A helical minibinder against an Aeromonas HEAT repeat protein

The starting design is a 73-residue minibinder that lays two helices against a largely helical patch on its target, a HEAT repeat domain-containing protein from Aeromonas. Every structure and binding effect described here comes from prediction, and none has been measured.

The target sequence, which may be one domain of the protein: MMSDWRSESSRAVLREMLKDPDVDPELVVHAASSPYPSLRNGAALSSQASVDVLVELAWDKDPMVRRSVASNPCCPPDKLRGLAKEEMIEIRLAVAGNPNTPCDALLQLAFMDARKPVAKEAQYKLLAKSQAYWDSQDEDELSLDEVTSKLGGQSLRSHLHRAGMDAVIAKIDR

The starting binder: SEELRRRHARILPRVLELLGEIARLAAENGSPSDSPDEDDDAETRATKRRYRRVSKELQKLIVQLMKMDAANQ

Backbone model:
């Protein structure tokens, strides 16, 4: 069973170790460079993954690794903006659910994504945001009444109202 | 190189032993990797301590093997 530390059984043990919040960060760095996608995936999910690891894995050839980066709350906001434009719905869905996704990307997913599960997840996350969250946002991103091409030629107020999200309008309009 | 092969030969048996021990601990206790809990009984506490010790040593040795493989490209 363990005659080869690179065997599937050994990789299964390593994958479990990568889930440990106290895992050695150096193991995470080396797992991120592994030829085995399952180990790179474990590195992408780890709470011990550095920003450098997550930036590297955001460009990984395996879409499941990129999905795991999109799920990691430590993923940098600028990488989440890029991942929000991925072709694969599972990656965009992970970005919509990520607490570190910047407001502008979350609004794009909520109102401009063609896939209903992605849009609904982003809308759900926006509804859950506190008043403090909205107060902290850049006013350029929160103009309720400006009509922009970014939002398909409609105002943010129009999108929020049509989605039944008047509670969010009230928090922004305060 | 020959020195790299000698290091592999010394490290690999220990890695395999520790992987076996981790697998045994997981089979005997479904969650030996969990953090200590003040409600744990003595057997569970001992299992969690041994898992952490074994896991820490194993991680260091695996990193050494991965570095050797990368240098050998």
């Amino acid at each position: 069973m363990m005659s080869d530390w690179r065997s599937e059984s050994s990789r299964a043990v390593l994958r479990e170790m990568l889930k440990d919040p106290d895992v050695d960060p150096e193991l995470v760095v080396h797992a991120a460079s592994s030829p085995y996608p399952s180990l790179r995936n474990g590195a992408a999910l780890s709470s011990q993954a550095s920003v450098d690891v997550l930036v590297e894995l955001a460009w990984d050839k395996d879409p499941m690794v990129r999905r795991s980066v999109a799920s990691n709350p430590c993923c940098p906001p600028d990488k989440l903006r890029g991942l929000a434009k991925e072709e694969m719905i599972e990656i965009r869905l992970a970005v919509a659910g990520n607490p570190n996704t910047p407001c502008d990307a979350l609004l794009q997913l909520a109102f401009m994504d063609a896939r209903k599960p992605v849009a609904k997840e982003a809308q759900y996350k926006l509804l859950a945001k506190s008043q403090a969250y909205w107060d902290s946002q850049d006013e350029d991103e929160l103009s309720l009444d400006e009509v922009t091409s970014k939002l398909g030629g409609q105002s943010l107020r129009s999108h929020l109202h049509r989605a039944g999200m008047d509670a969010v309008i009230a928090k922004i309009d305060r | 190189s020959e020195e790299l092969r000698r290091r592999h030969a010394r490290i690999l048996p220990r890695v395999l032993e520790l992987l076996g021990e981790i697998a045994r601990l997981a089979a005997e206790n479904g969650s030996p990797s969990d953090s200590p809990d003040e409600d744990d009984d003595a057997e569970t506490r001992a299992t969690k301590r041994r898992y952490r010790r074994v896991s820490k040593e194993l991680q260091k040795l695996i990193v050494q093997l991965m570095k050797m493989d990368a240098a050998n490209q």

On the binder's first helix, L12, L16, L19 and I22 cover a stretch of the target from M2 to V13, with L12 and L19 both touching the target's W5. On the second helix, L58 and Q59 meet target M17, and Q59 also hydrogen-bonds to the backbone of target D24. The binder's I62, V63, L65 and M66 continue across the target's L14, E26, L27, W5 and H30. Salt bridges join binder K67 to target E26 and binder D69 to target R6. Each variant below carries one or more swaps in the binder and is compared with the parent, the best design up to that point.

H8Y is superior to the starting design by the score. The histidine has no stable contact with the target, whereas the tyrosine hydrogen-bonds to target W5 and R6, and binder I62 now touches W5 too. The longer side chain, tipped with a hydroxyl, probably reaches partners that histidine cannot. This variant becomes the parent.

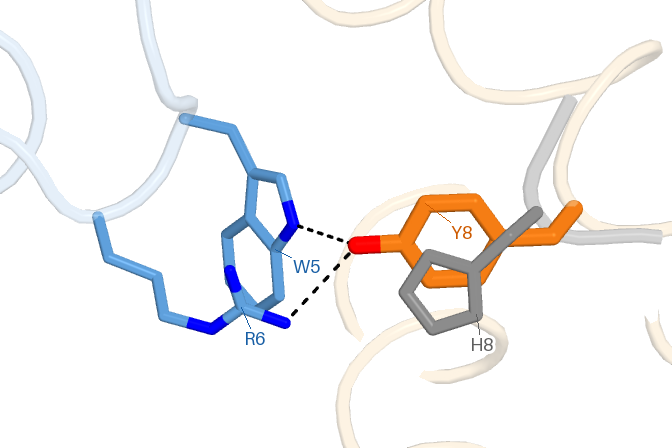
H8Y beside target W5 and R6, with the old side chain in gray, the new one in orange and the target's residues in blue. In every panel, a dashed line is a polar contact in that particular model; a bond that most other predictions lack is treated as absent in the text.

The calculation disfavors L58I. Both leucine and isoleucine rest against target M17, so the contacts do not explain the drop. Isoleucine branches closer to the backbone and may fit this spot, or the helix, less comfortably. Leucine stays.

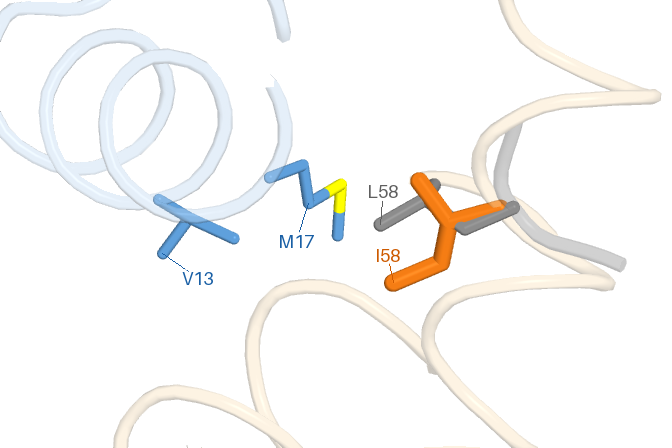
L58I with target V13 and M17.

D69H is far inferior by the score. In the parent, the aspartate lies against target W5 and pairs with the positive charge of R6, while histidine only grazes them. Binder Y8 also loses its hydrogen bonds, and K67 leaves target H30. A mostly neutral ring is a poor substitute for a carboxylate beside arginine, which likely accounts for much of the loss.

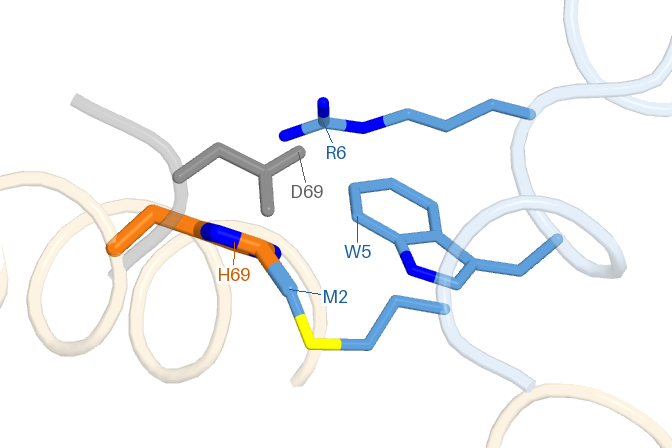
D69H with target M2, W5 and R6.

L19N is strongly disfavored by the calculation. The leucine spans target W5, S10 and V13, but asparagine keeps only S10, to which it hydrogen-bonds. Binder Y8 loses its hydrogen bonds, and I62 moves from target L14 to L27. One new polar bond apparently cannot repay the loss of nonpolar cover over a tryptophan and a valine.

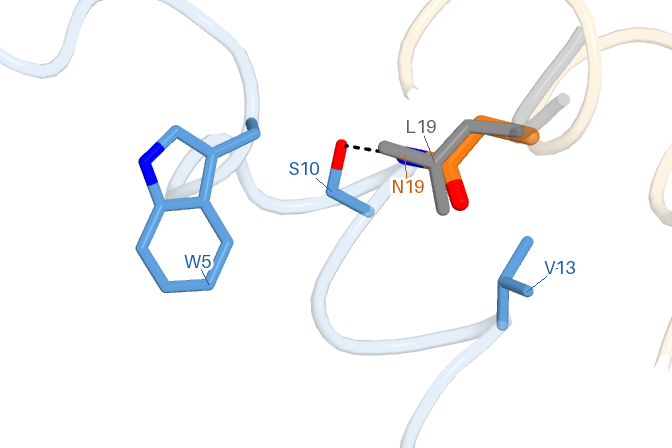
L19N with target W5, S10 and V13.

I22Y/Q59Y/K67Q/D69L falls far below the parent by the score. The variant has no reliably predicted placement, so its contacts cannot be read. It gives up the charges behind both salt bridges and puts bulky rings where I22 met target V13 and Q59 bonded to the D24 backbone. Any of these could be responsible.

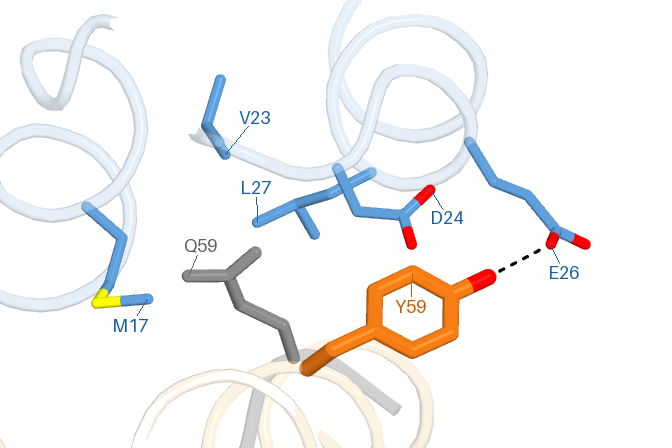
Q59Y with target M17, V23, D24, E26 and L27.

The calculation favors V15A/I62A/V63I. Isoleucine at 63 keeps the valine's contacts with target E26 and L27 and extends to D24. Alanine at 62 only brushes L14 and L27, where isoleucine leaned on W5 and L14, and position 15 remains marginal, now near V13 instead of W5. The binder settles into a different pose. Its Y8 lies against target W5 and hydrogen-bonds to S10 in place of its earlier partners, its L12 leaves W5, and its R5 approaches the like charge of target R6. The smaller side chains may allow a better seating of the helices, though no swap can be credited individually. All three pass into the new parent.

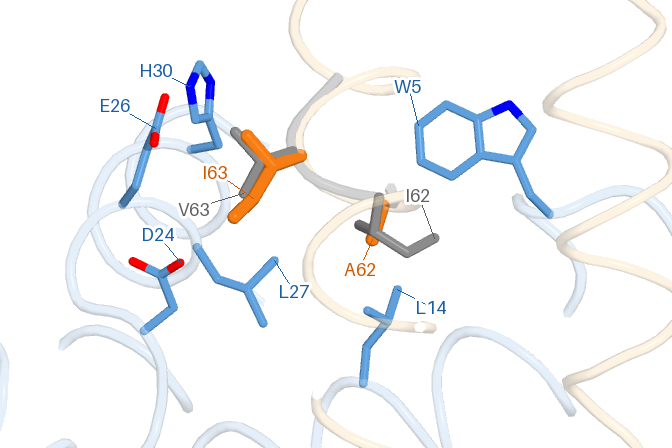
V63I and I62A with target W5, L14, D24, E26, L27 and H30.

L12V/A15S/M66Q/K67F is much inferior by the score. Valine at 12 touches target S9 and S10 rather than S10 and V13, and serine at 15 comes up against V13. Glutamine at 66 retains W5 and H30 but loses the methionine's contact with L27. Phenylalanine at 67 still touches H30 but cannot form the salt bridge to E26. Lost nonpolar packing and the lost charge pair are both plausible causes, and a few new contacts elsewhere do not compensate.

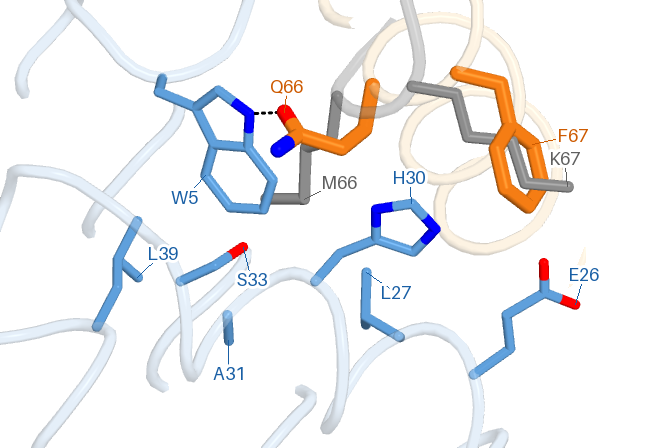
M66Q and K67F with target W5, E26, L27, H30, A31, S33 and L39.

Y8L/L16F/L19R/M66L is heavily disfavored as well. The pose changes, and leucine at 8 only skims target M2, surrendering the tyrosine's hold on W5 and S10. Phenylalanine at 16 sits by D4 and W5 instead of V13. Arginine at 19 leaves V13 and E16 to hydrogen-bond with S7, S10 and the D4 backbone, while leucine at 66 keeps only H30. As with L19N, new hydrogen bonds come with lost cover over V13, although here the other swaps may share the blame.

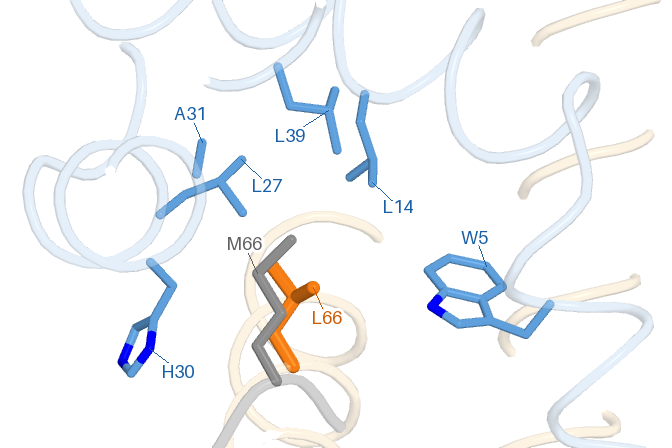
M66L with target W5, L14, L27, H30, A31 and L39.

By the score, R5E/A9S/D69F is far inferior to the parent. Glutamate at 5 turns a like-charge encounter with target R6 into a salt bridge, but phenylalanine at 69 abandons the existing bridge to R6, along with W5, and lands by S10. Serine at 9 has no lasting contact, where alanine just reached S3. The binder shifts, with its L12 and L16 now meeting target S9 and its Q59 losing L27. A salt bridge from position 5 does not rescue this combination.

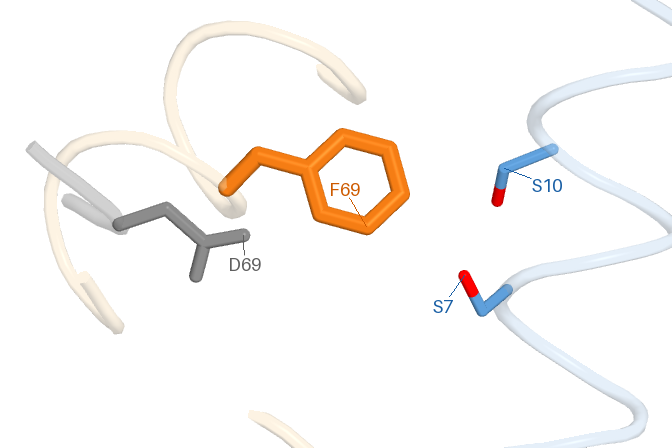
D69F with target S7 and S10, showing the old binder laid onto the new pose.

The calculation strongly disfavors S55Y/Q59I/I63A/D69W. Its position on the target is too uncertain to interpret. In the parent, S55 and Q59 meet target M17, I63 covers D24, E26 and L27, and D69 pairs with R6. Removing hydrogen-bonding and charged groups while changing the size of several contact residues may be more than the second helix can absorb.

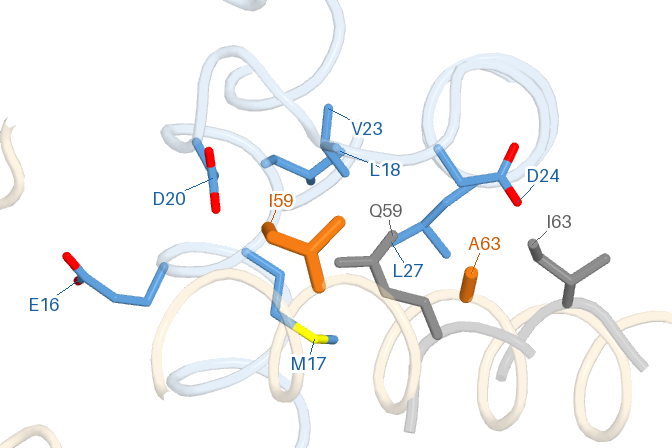
Q59I and I63A with target E16, M17, L18, D20, V23, D24 and L27, showing the variant laid onto the earlier design's pose.

S55M/I63K/D69W is inferior by a wide margin, although its new contacts look attractive. Methionine at 55 adds target D20 to M17, lysine at 63 forms salt bridges with D24 and E26, and tryptophan at 69 spreads over W5, R6, L14 and L39. However, the charge pair with R6 is gone and the pose moves, taking binder L65 off W5 and binder L12 from V13 to S9. The large side chains may make their contacts at the expense of the overall fit.

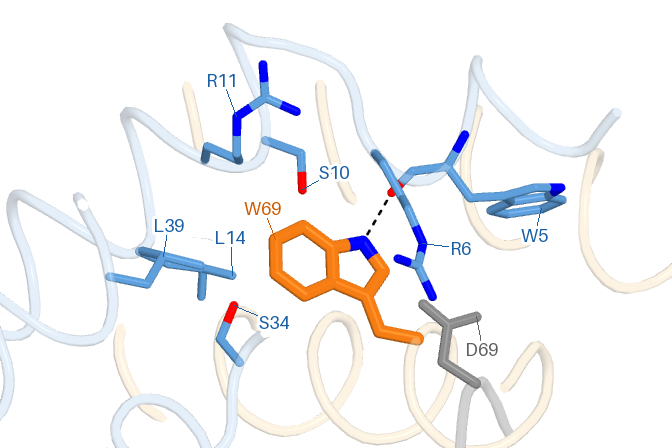
D69W with target W5, R6, S10, R11, L14, S34 and L39, showing the old binder laid onto the new pose.

R5E/P13A/M68L is sharply disfavored by the calculation. Glutamate at 5 hardly reaches target R6, and positions 13 and 68 have no persistent contact before or after. Yet the pose shifts: binder Y8 loses its packing against W5 and S10, and L12 again trades V13 for S9. The swapped residues' own contacts explain little. Proline can bend a helix, so replacing it may reshape the first helix, but that is untested on its own.

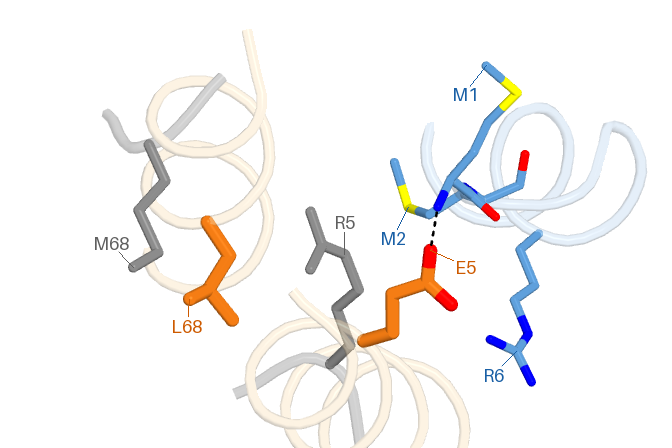
R5E and M68L with target M1, M2 and R6, showing the old binder laid onto the new pose.

Y51K/K67A/D69V proves far inferior by the score. The prediction finds no convincing arrangement for the complex. Binder Y51 only lightly touched target E16 and M17, whereas K67 and D69 supplied the salt bridges to E26 and R6, so losing those charges is the likelier explanation.

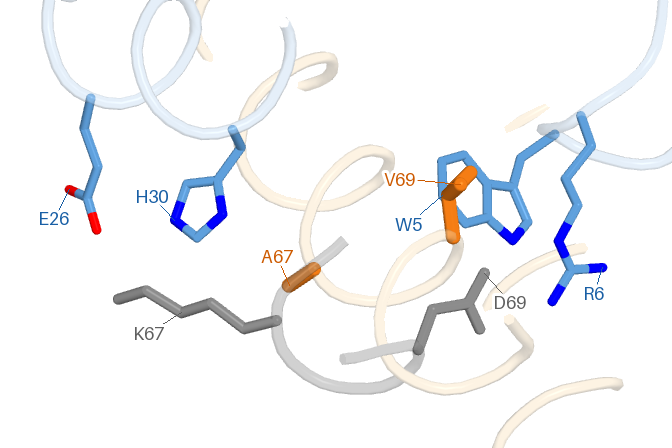
D69V and K67A with target W5, R6, E26 and H30, showing the variant laid onto the earlier design's pose.

E2R/L16I/S31L/M68I is favored by the calculation. Isoleucine at 16 rests on target V13 just as leucine did, and the other three positions, including 31 in the binder's loop, make no consistent contact either way. The contacts leave the gain unexplained. A subtly better fit at V13 or an effect on the binder's own fold is possible. This variant becomes the parent.

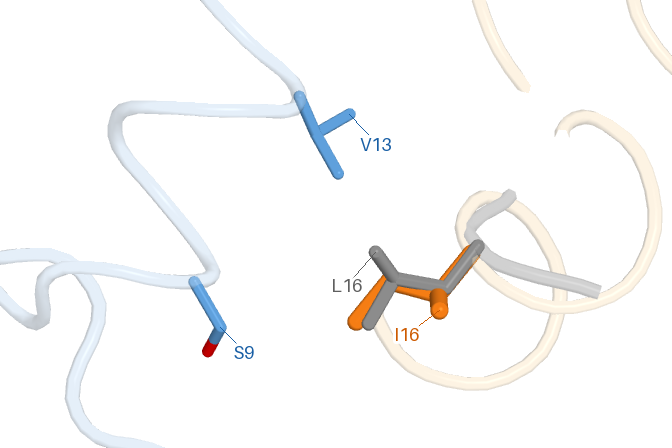
L16I with target S9 and V13.

A9L/R10I/L58N/I63K is greatly inferior by the score. No dependable pose emerges. In the parent, A9 touches target M2 and R10 just grazes it, while L58 rests on M17 and I63 on D24, E26 and L27. Making 58 and 63 polar may weaken the second helix's nonpolar face, but the four swaps cannot be separated.

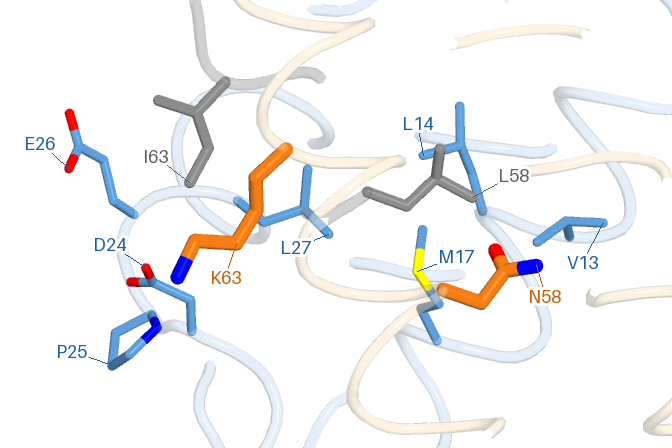
I63K and L58N with target V13, L14, M17, D24, P25, E26 and L27, showing the variant laid onto the earlier design's pose.

The best design overall therefore carries E2R/H8Y/V15A/L16I/S31L/I62A/V63I/M68I. It is far superior to the starting design by the score, and its interface is predicted with confidence.

The final binder: SRELRRRYARILPRAIELLGEIARLAAENGLPSDSPDEDDDAETRATKRRYRRVSKELQKLAIQLMKIDAANQ

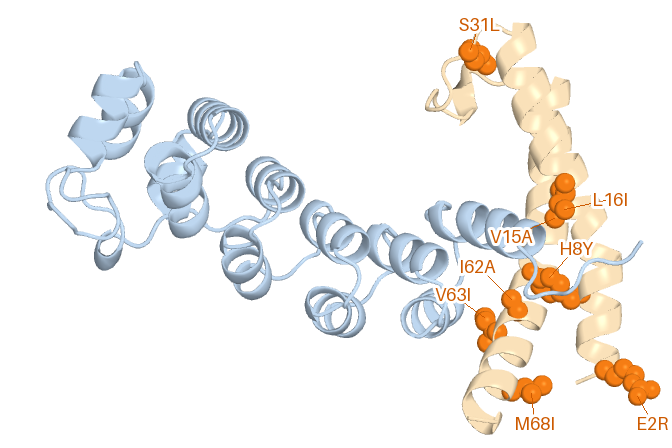
The whole final complex, with the target in pale blue, the binder in pale orange and the side chains that differ from the start as orange spheres.

For this target, the predictions favor a mostly nonpolar binding face with a few well-placed polar groups. On the binder's first helix, that means tyrosine at 8, lying against target W5 and hydrogen-bonding to S10, and aliphatic side chains at 12, 16 and 19 over target V13. On the second, it means leucine at 58 against M17, glutamine at 59 bonding to the D24 backbone, isoleucine at 63 over L27, and L65 and M66 around W5. Small alanines at 15 and 62 suit this arrangement, though they were tested only together with V63I. Binder K67 and D69 complete the interface by pairing with target E26 and R6.

The clearest things to avoid, from single swaps, are histidine in place of D69, asparagine at 19 and, less severely, isoleucine at 58. Combined swaps add weaker warnings against any other replacement tried at 69, removing the charge at 67, lysine at 63 and glutamate at 5. The predictions also disfavor variants that slide binder position 12 off target V13 and onto S9, even when they bring new salt bridges or more extensive contacts.